Editing a helical minibinder against a Barwin domain-containing protein

The target was a Barwin domain-containing protein from the fungus Tremella mesenterica, possibly a single domain of the full protein. The site consisted mostly of loops, with a few strand and helix residues.

Target sequence: MELEKRIIHRGIGRFYIPGLGACGYQNGPKDYVVGIYASKFIEDRGGNCGQKVRITNVANGKTVVATTVDECQTCALDGLDISPPAFEAINDDRIGDGTLEIDWSFLPK

Starting binder, 64 residues: EEELERAMRRAVRYMRIFLRAYRSGDDESEELLDEAARELRAIYREYSGEHPEIESYVLREALR

All structures and binding outcomes here were computed, and they reflect how a model rated each interface rather than any measurement.

At the start, binder M15 and F18 in helix 1 and L40 in helix 2 gathered around target I17. Binder F18 also reached target P29 and P84, Y22 lay against target P84 and P85, and L33 rested on target P29. Binder R41 ran along target I17, P18 and G19, hydrogen bonding to the backbone of I17 and L20 and forming a salt bridge with target D70. From helix 3, binder L59 met target F15 and I95. This design was the first reference, the running best on which edits were made.

Round 1 changed Y to F at position 22, G to I at 25, L to V at 40 and P to Q at 52. It scored far below the reference. Binder F22 kept target P84 and P85 and added E88, V40 still met target I17, and Q52 reached target T74. However, binder R41 lost its salt bridge and L59 left target I95, losses that may have outweighed the new contacts.

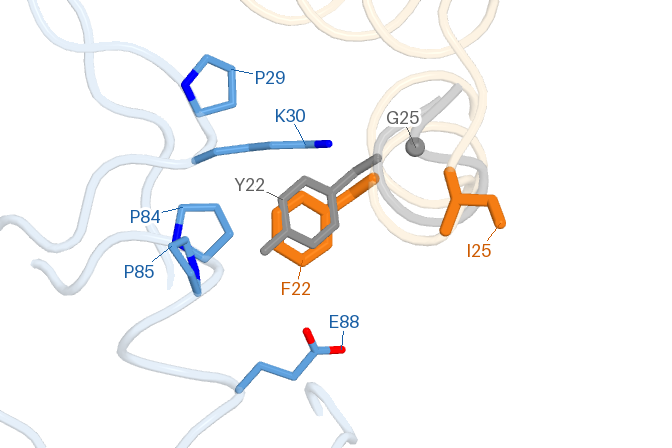
Y to F at 22 and G to I at 25 near target K30, P84, P85 and E88, with old side chains gray, new ones orange and target residues blue. Here and below, any dashes link polar atoms that lie close in one sampled model; only those that persist from model to model count as bonds in the text.

Round 2 changed G to S at position 25, E to L at 30, R to H at 41 and L to M at 63. Predicted binding was reduced. Binder H41 held on to target I17 but gave up P18, G19, L20 and D70. Histidine is shorter and mostly neutral, so it probably could not span the loop and pair with the aspartate.

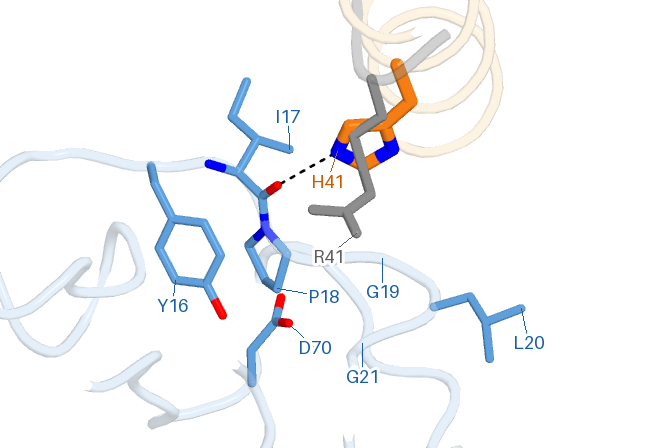
R to H at 41, with target Y16 through G21 and D70.

Round 3 changed L to V at position 33, S to N at 48, P to E at 52 and L to N at 63, giving a much poorer predicted binder. Binder V33 still met target P29, and the other edited residues stayed peripheral. Unedited R41 lost its packing on target I17 and its salt bridge, suggesting an indirect shift in the fit.

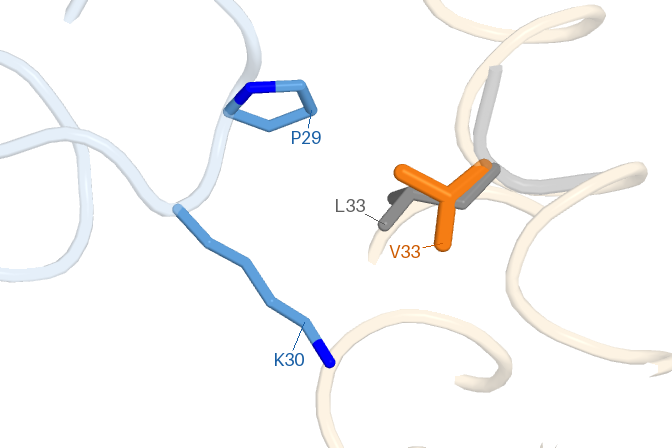
L to V at 33, beside target P29 and K30.

Round 4 changed F to P at position 18, G to N at 25 and L to V at 59. Predicted affinity was far lower, and the model could not place the binder reliably. Proline removed the ring lying against target I17, P29 and P84 and may have distorted helix 1. Valine also offered less reach toward target F15 and I95.

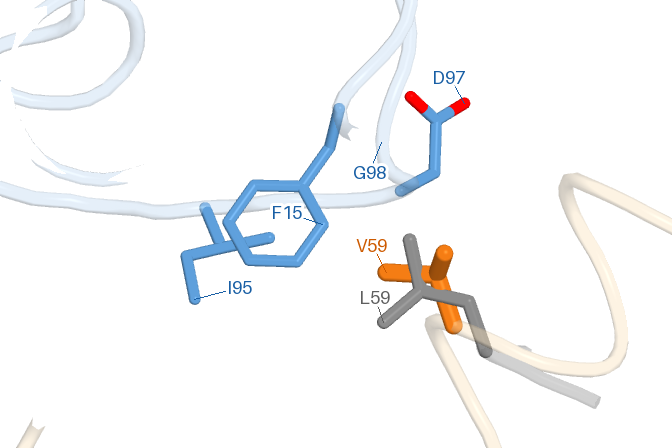
L to V at 59, with target F15, I95, D97 and G98.

Round 5 changed F to M at position 18, Y to R at 22 and L to K at 33. By the model, this variant was far less likely to bind, and its position was uncertain. The original residues had covered target I17, P29, P84 and P85, a nonpolar surface probably ill suited to flexible, charged replacements.

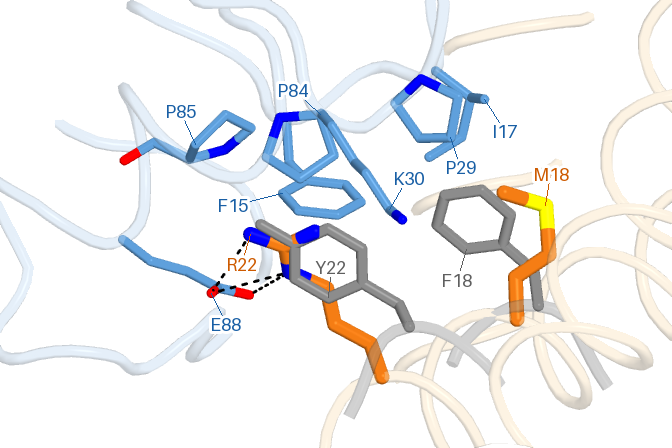
Y to R at 22 and F to M at 18, near target I17, P29, P84 and P85.

Round 6 changed E to K at position 39, G to L at 49 and E to R at 55. Predicted binding improved, and all three edits entered the reference. In helix 3, binder E55 had only grazed target R14. R55 formed a salt bridge with target D81 and a hydrogen bond to the target F15 backbone, plausibly offsetting the nearby positive charge of R14. Binder K39 made no lasting contact and L49 brushed target T74. Elsewhere, binder L63 settled on target I95, and Y22 exchanged target P85 for K30. The arginine's contribution was not tested separately.

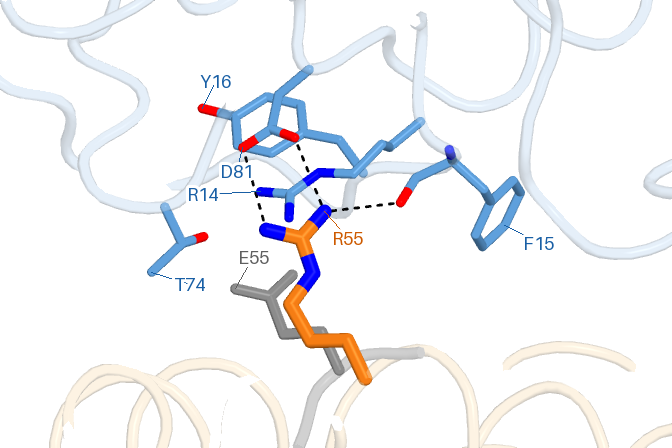
E to R at 55, with target R14, F15 and D81.

Round 7 changed L to G at position 33, L to Q at 40, R to L at 41 and L to A at 63. It scored far below the new reference. Binder G33 and A63 no longer reached target P29 and I95, respectively, while Q40 and L41 only skimmed the target I17 loop. Leucine cannot supply arginine's side-chain hydrogen bonds, so both polar and nonpolar losses probably mattered.

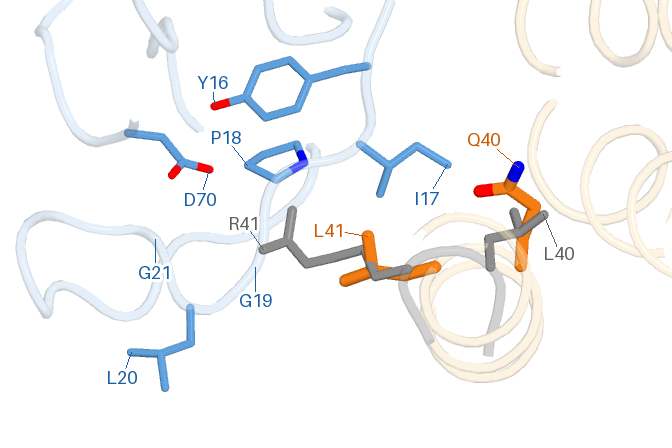
R to L at 41 and L to Q at 40, with target Y16 through G21 and D70.

Round 8 changed L to G at position 19, L to F at 33, A to V at 37 and L to P at 59. Predicted binding fell sharply, and no dependable arrangement emerged. Glycine and proline both tend to destabilize helices, and the proline also replaced the leucine that had met target F15 and I95.

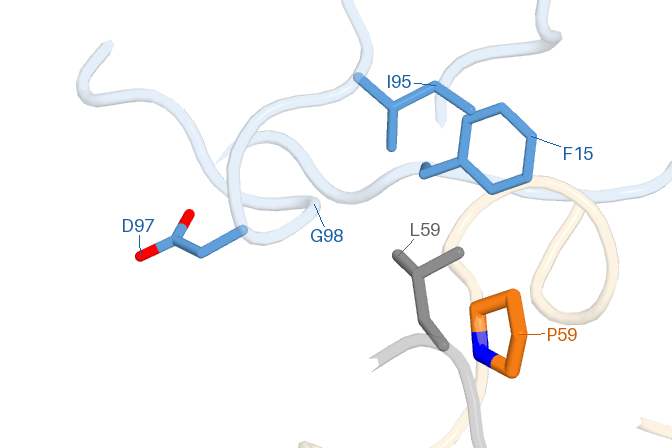
L to P at 59, overlaid on the reference pose near target F15 and I95.

Round 9 changed F to Y at position 18, L to P at 49, R to H at 55 and L to A at 59. The result was a far poorer predicted binder, without a trustworthy pose to interpret. Possible causes included proline in helix 2, loss of the charge facing target D81, and less bulk against target F15 and I95.

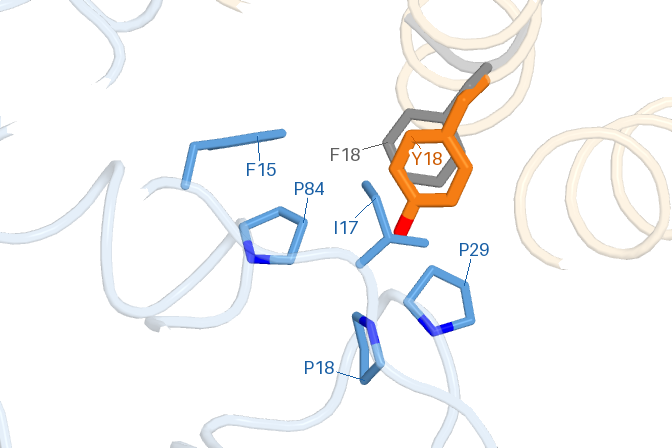
F to Y at 18, with target I17, P29 and P84.

Round 10 changed A to G at position 11, L to A at 32, D to L at 34 and E to R at 50. It scored above the reference and replaced it, carrying all four edits forward. In helix 2, binder L34 packed against target P29, which aspartate had hardly reached, and binder Y22 regained target P85. The other edited residues had no stable target contacts. Leucine suits a nonpolar proline ring, a plausible explanation that no variant isolated.

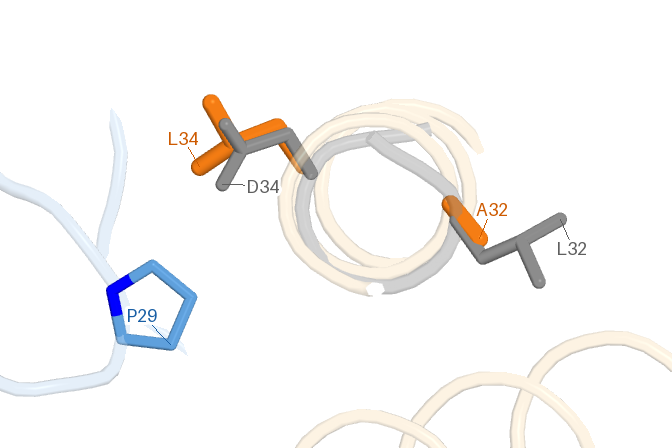
D to L at 34 and L to A at 32, with target P29.

Round 11 changed R to Y at position 23, G to M at 25, E to F at 30 and L to Y at 63. Predicted affinity was much lower. Binder Y23 hydrogen bonded to target E88 and lay against R94, but binder Y63 left target I95. Binder M15 lost target I17, Y22 lost target P85, and R41 lost target D70. The new edge contacts apparently could not compensate.

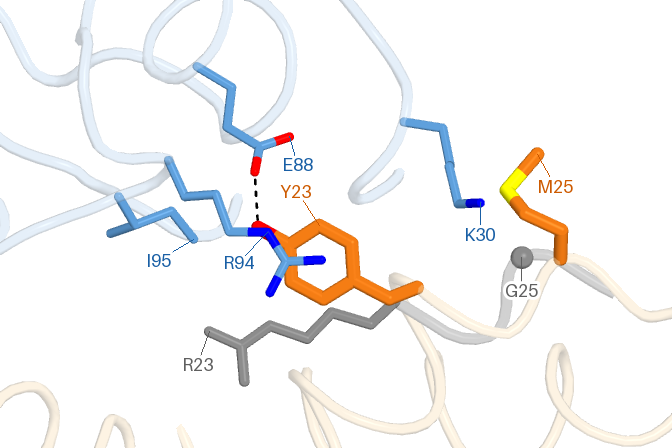
R to Y at 23 and G to M at 25, near target K30, E88, R94 and I95.

Round 12 changed F to L at position 18, Y to A at 22 and R to A at 55. Predicted binding was greatly reduced. Binder L18 missed target P84, A22 kept only that proline, and A55 lost the links to target F15 and D81. Binder M15 and L19 picked up target F15, seemingly too little to offset the smaller side chains.

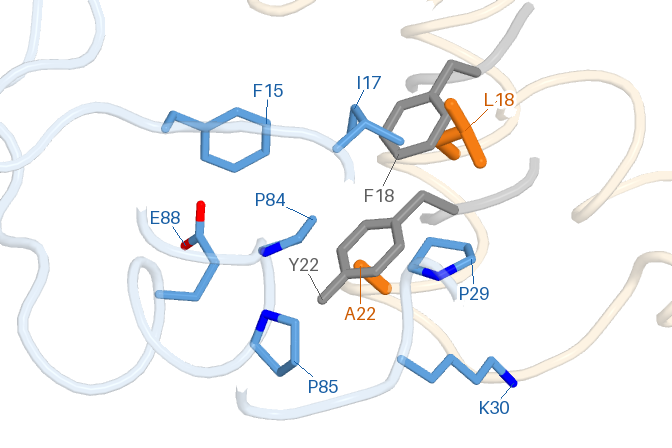
F to L at 18 and Y to A at 22, with target I17, P29, P84 and P85.

Round 13 changed L to V at position 33, L to Q at 40 and R to Y at 55. This scored far below the reference. Binder Y55 hydrogen bonded to target R14 and T74 and removed the close pairing of positive charges, but forfeited target D81 and the F15 backbone. Binder V33 and L34 also loosened from target P29, so either region could have been responsible.

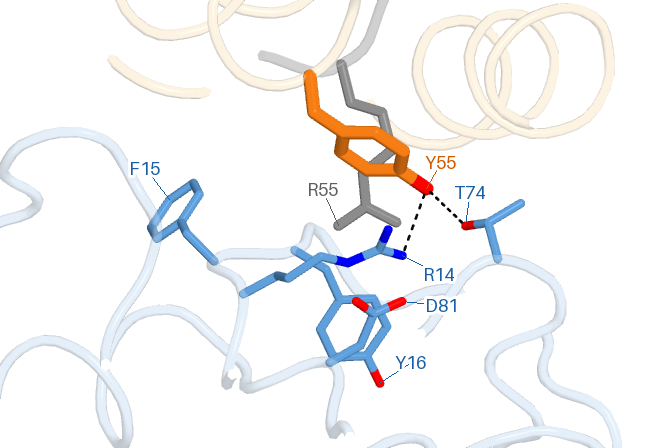
R to Y at 55, with target R14, F15, T74 and D81.

Round 14 changed F to R at position 18, L to M at 34 and L to W at 59. The model judged binding far less likely and found no convincing placement. Arginine brought charge to the nonpolar patch around target I17, and tryptophan may have been too bulky beside target F15 and I95.

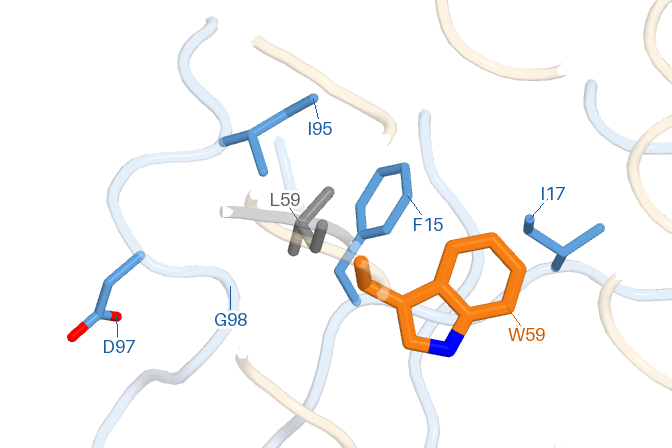
L to W at 59, overlaid on the reference pose near target F15, I17 and I95.

Round 15 changed F to Y at position 18, Y to F at 22, E to I at 30 and R to K at 55. Predicted affinity dropped steeply. Binder K55 stayed near target R14 without bonding to F15 or D81, suggesting that positive charge alone was insufficient. Binder Y18 lost target P84, F22 traded target K30 for E88, and I30 gained target P29 as binder L34 lost it.

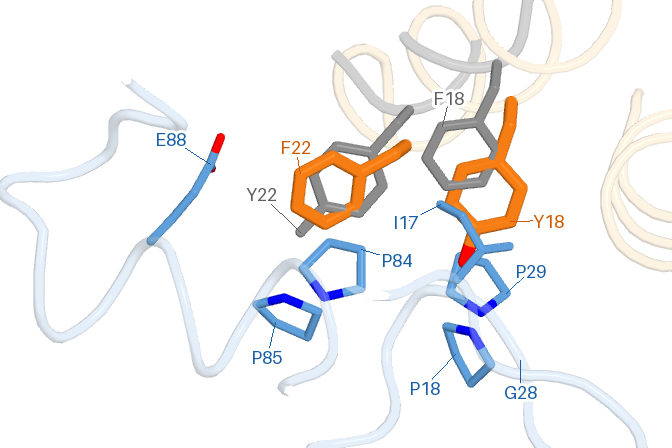
Y to F at 22 and F to Y at 18, with target I17, P29, P84, P85 and E88.

Round 16 changed F to Y at position 18, L to F at 40, L to K at 49 and L to V at 59. It was a much poorer predicted binder. With the pose unresolved, contacts could not explain this, though crowding around target I17 and thinner packing on target F15 were possibilities.

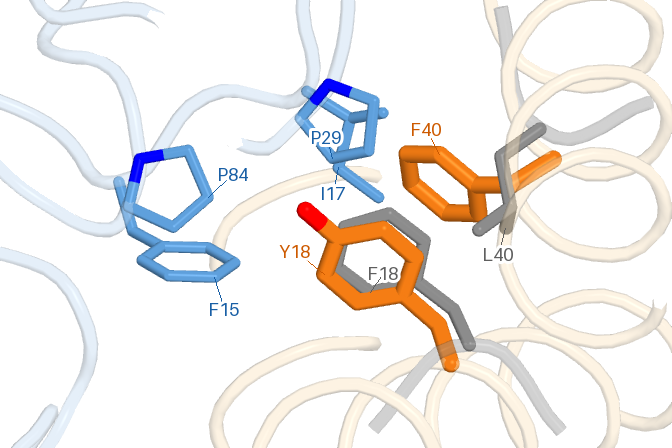
F to Y at 18 and L to F at 40, with target F15, I17, P29 and P84.

Round 17 changed L to S at position 19, E to S at 30, A to G at 37 and L to F at 40. Predicted binding was strongly reduced. Binder F40 still met target I17, and binder Y44 gained target Y16 and the I17 backbone. However, binder M15 moved from target I17 to F15, Y22 lost target P85, and R41 lost target D70, suggesting a less favorable seating.

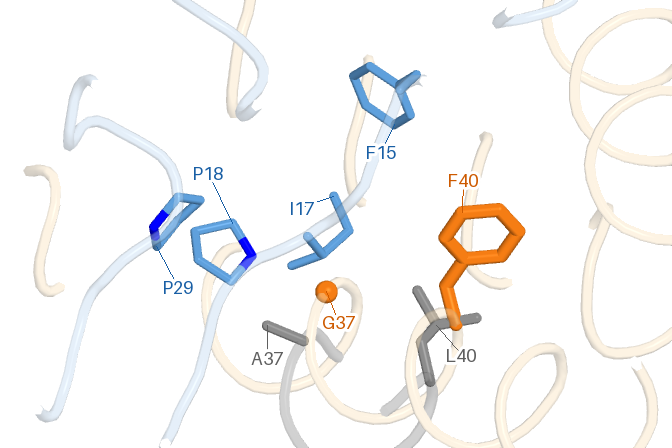
L to F at 40 and A to G at 37, with target F15, I17, P18 and P29.

The best predicted binder overall was the round 10 design, which also carried the round 6 edits. Its interface was modelled with confidence.

Final sequence: EEELERAMRRGVRYMRIFLRAYRSGDDESEEALLEAARKLRAIYREYSLRHPEIRSYVLREALR

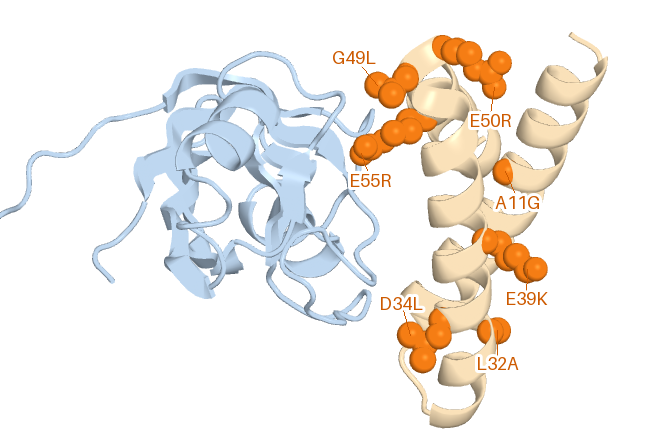
The final complex, with the target pale blue, the binder pale orange and side chains that differ from the start as orange spheres.

The predictions favored a binder that covered the target's nonpolar residues closely. That meant binder M15, F18 and L40 around target I17, leucines at 33 and 34 on target P29, the rings of F18 and Y22 on target P84 with Y22 extending to P85, and leucines at 59 and 63 on the target F15 and I95 patch. They also favored arginines at binder positions 41 and 55, each long enough to hydrogen bond to the target backbone while pairing with an aspartate, D70 and D81 respectively.

Because edits always came in groups, these preferences remain inferences. The predictions argued against shortening either arginine, placing charge on the nonpolar patches, putting proline in the helices, or resizing binder F18, L40 and L59. Every variant that altered L59 lacked a reliable pose. New contacts at the rim, such as those with target T74 or E88, did not improve predicted binding when central ones were lost.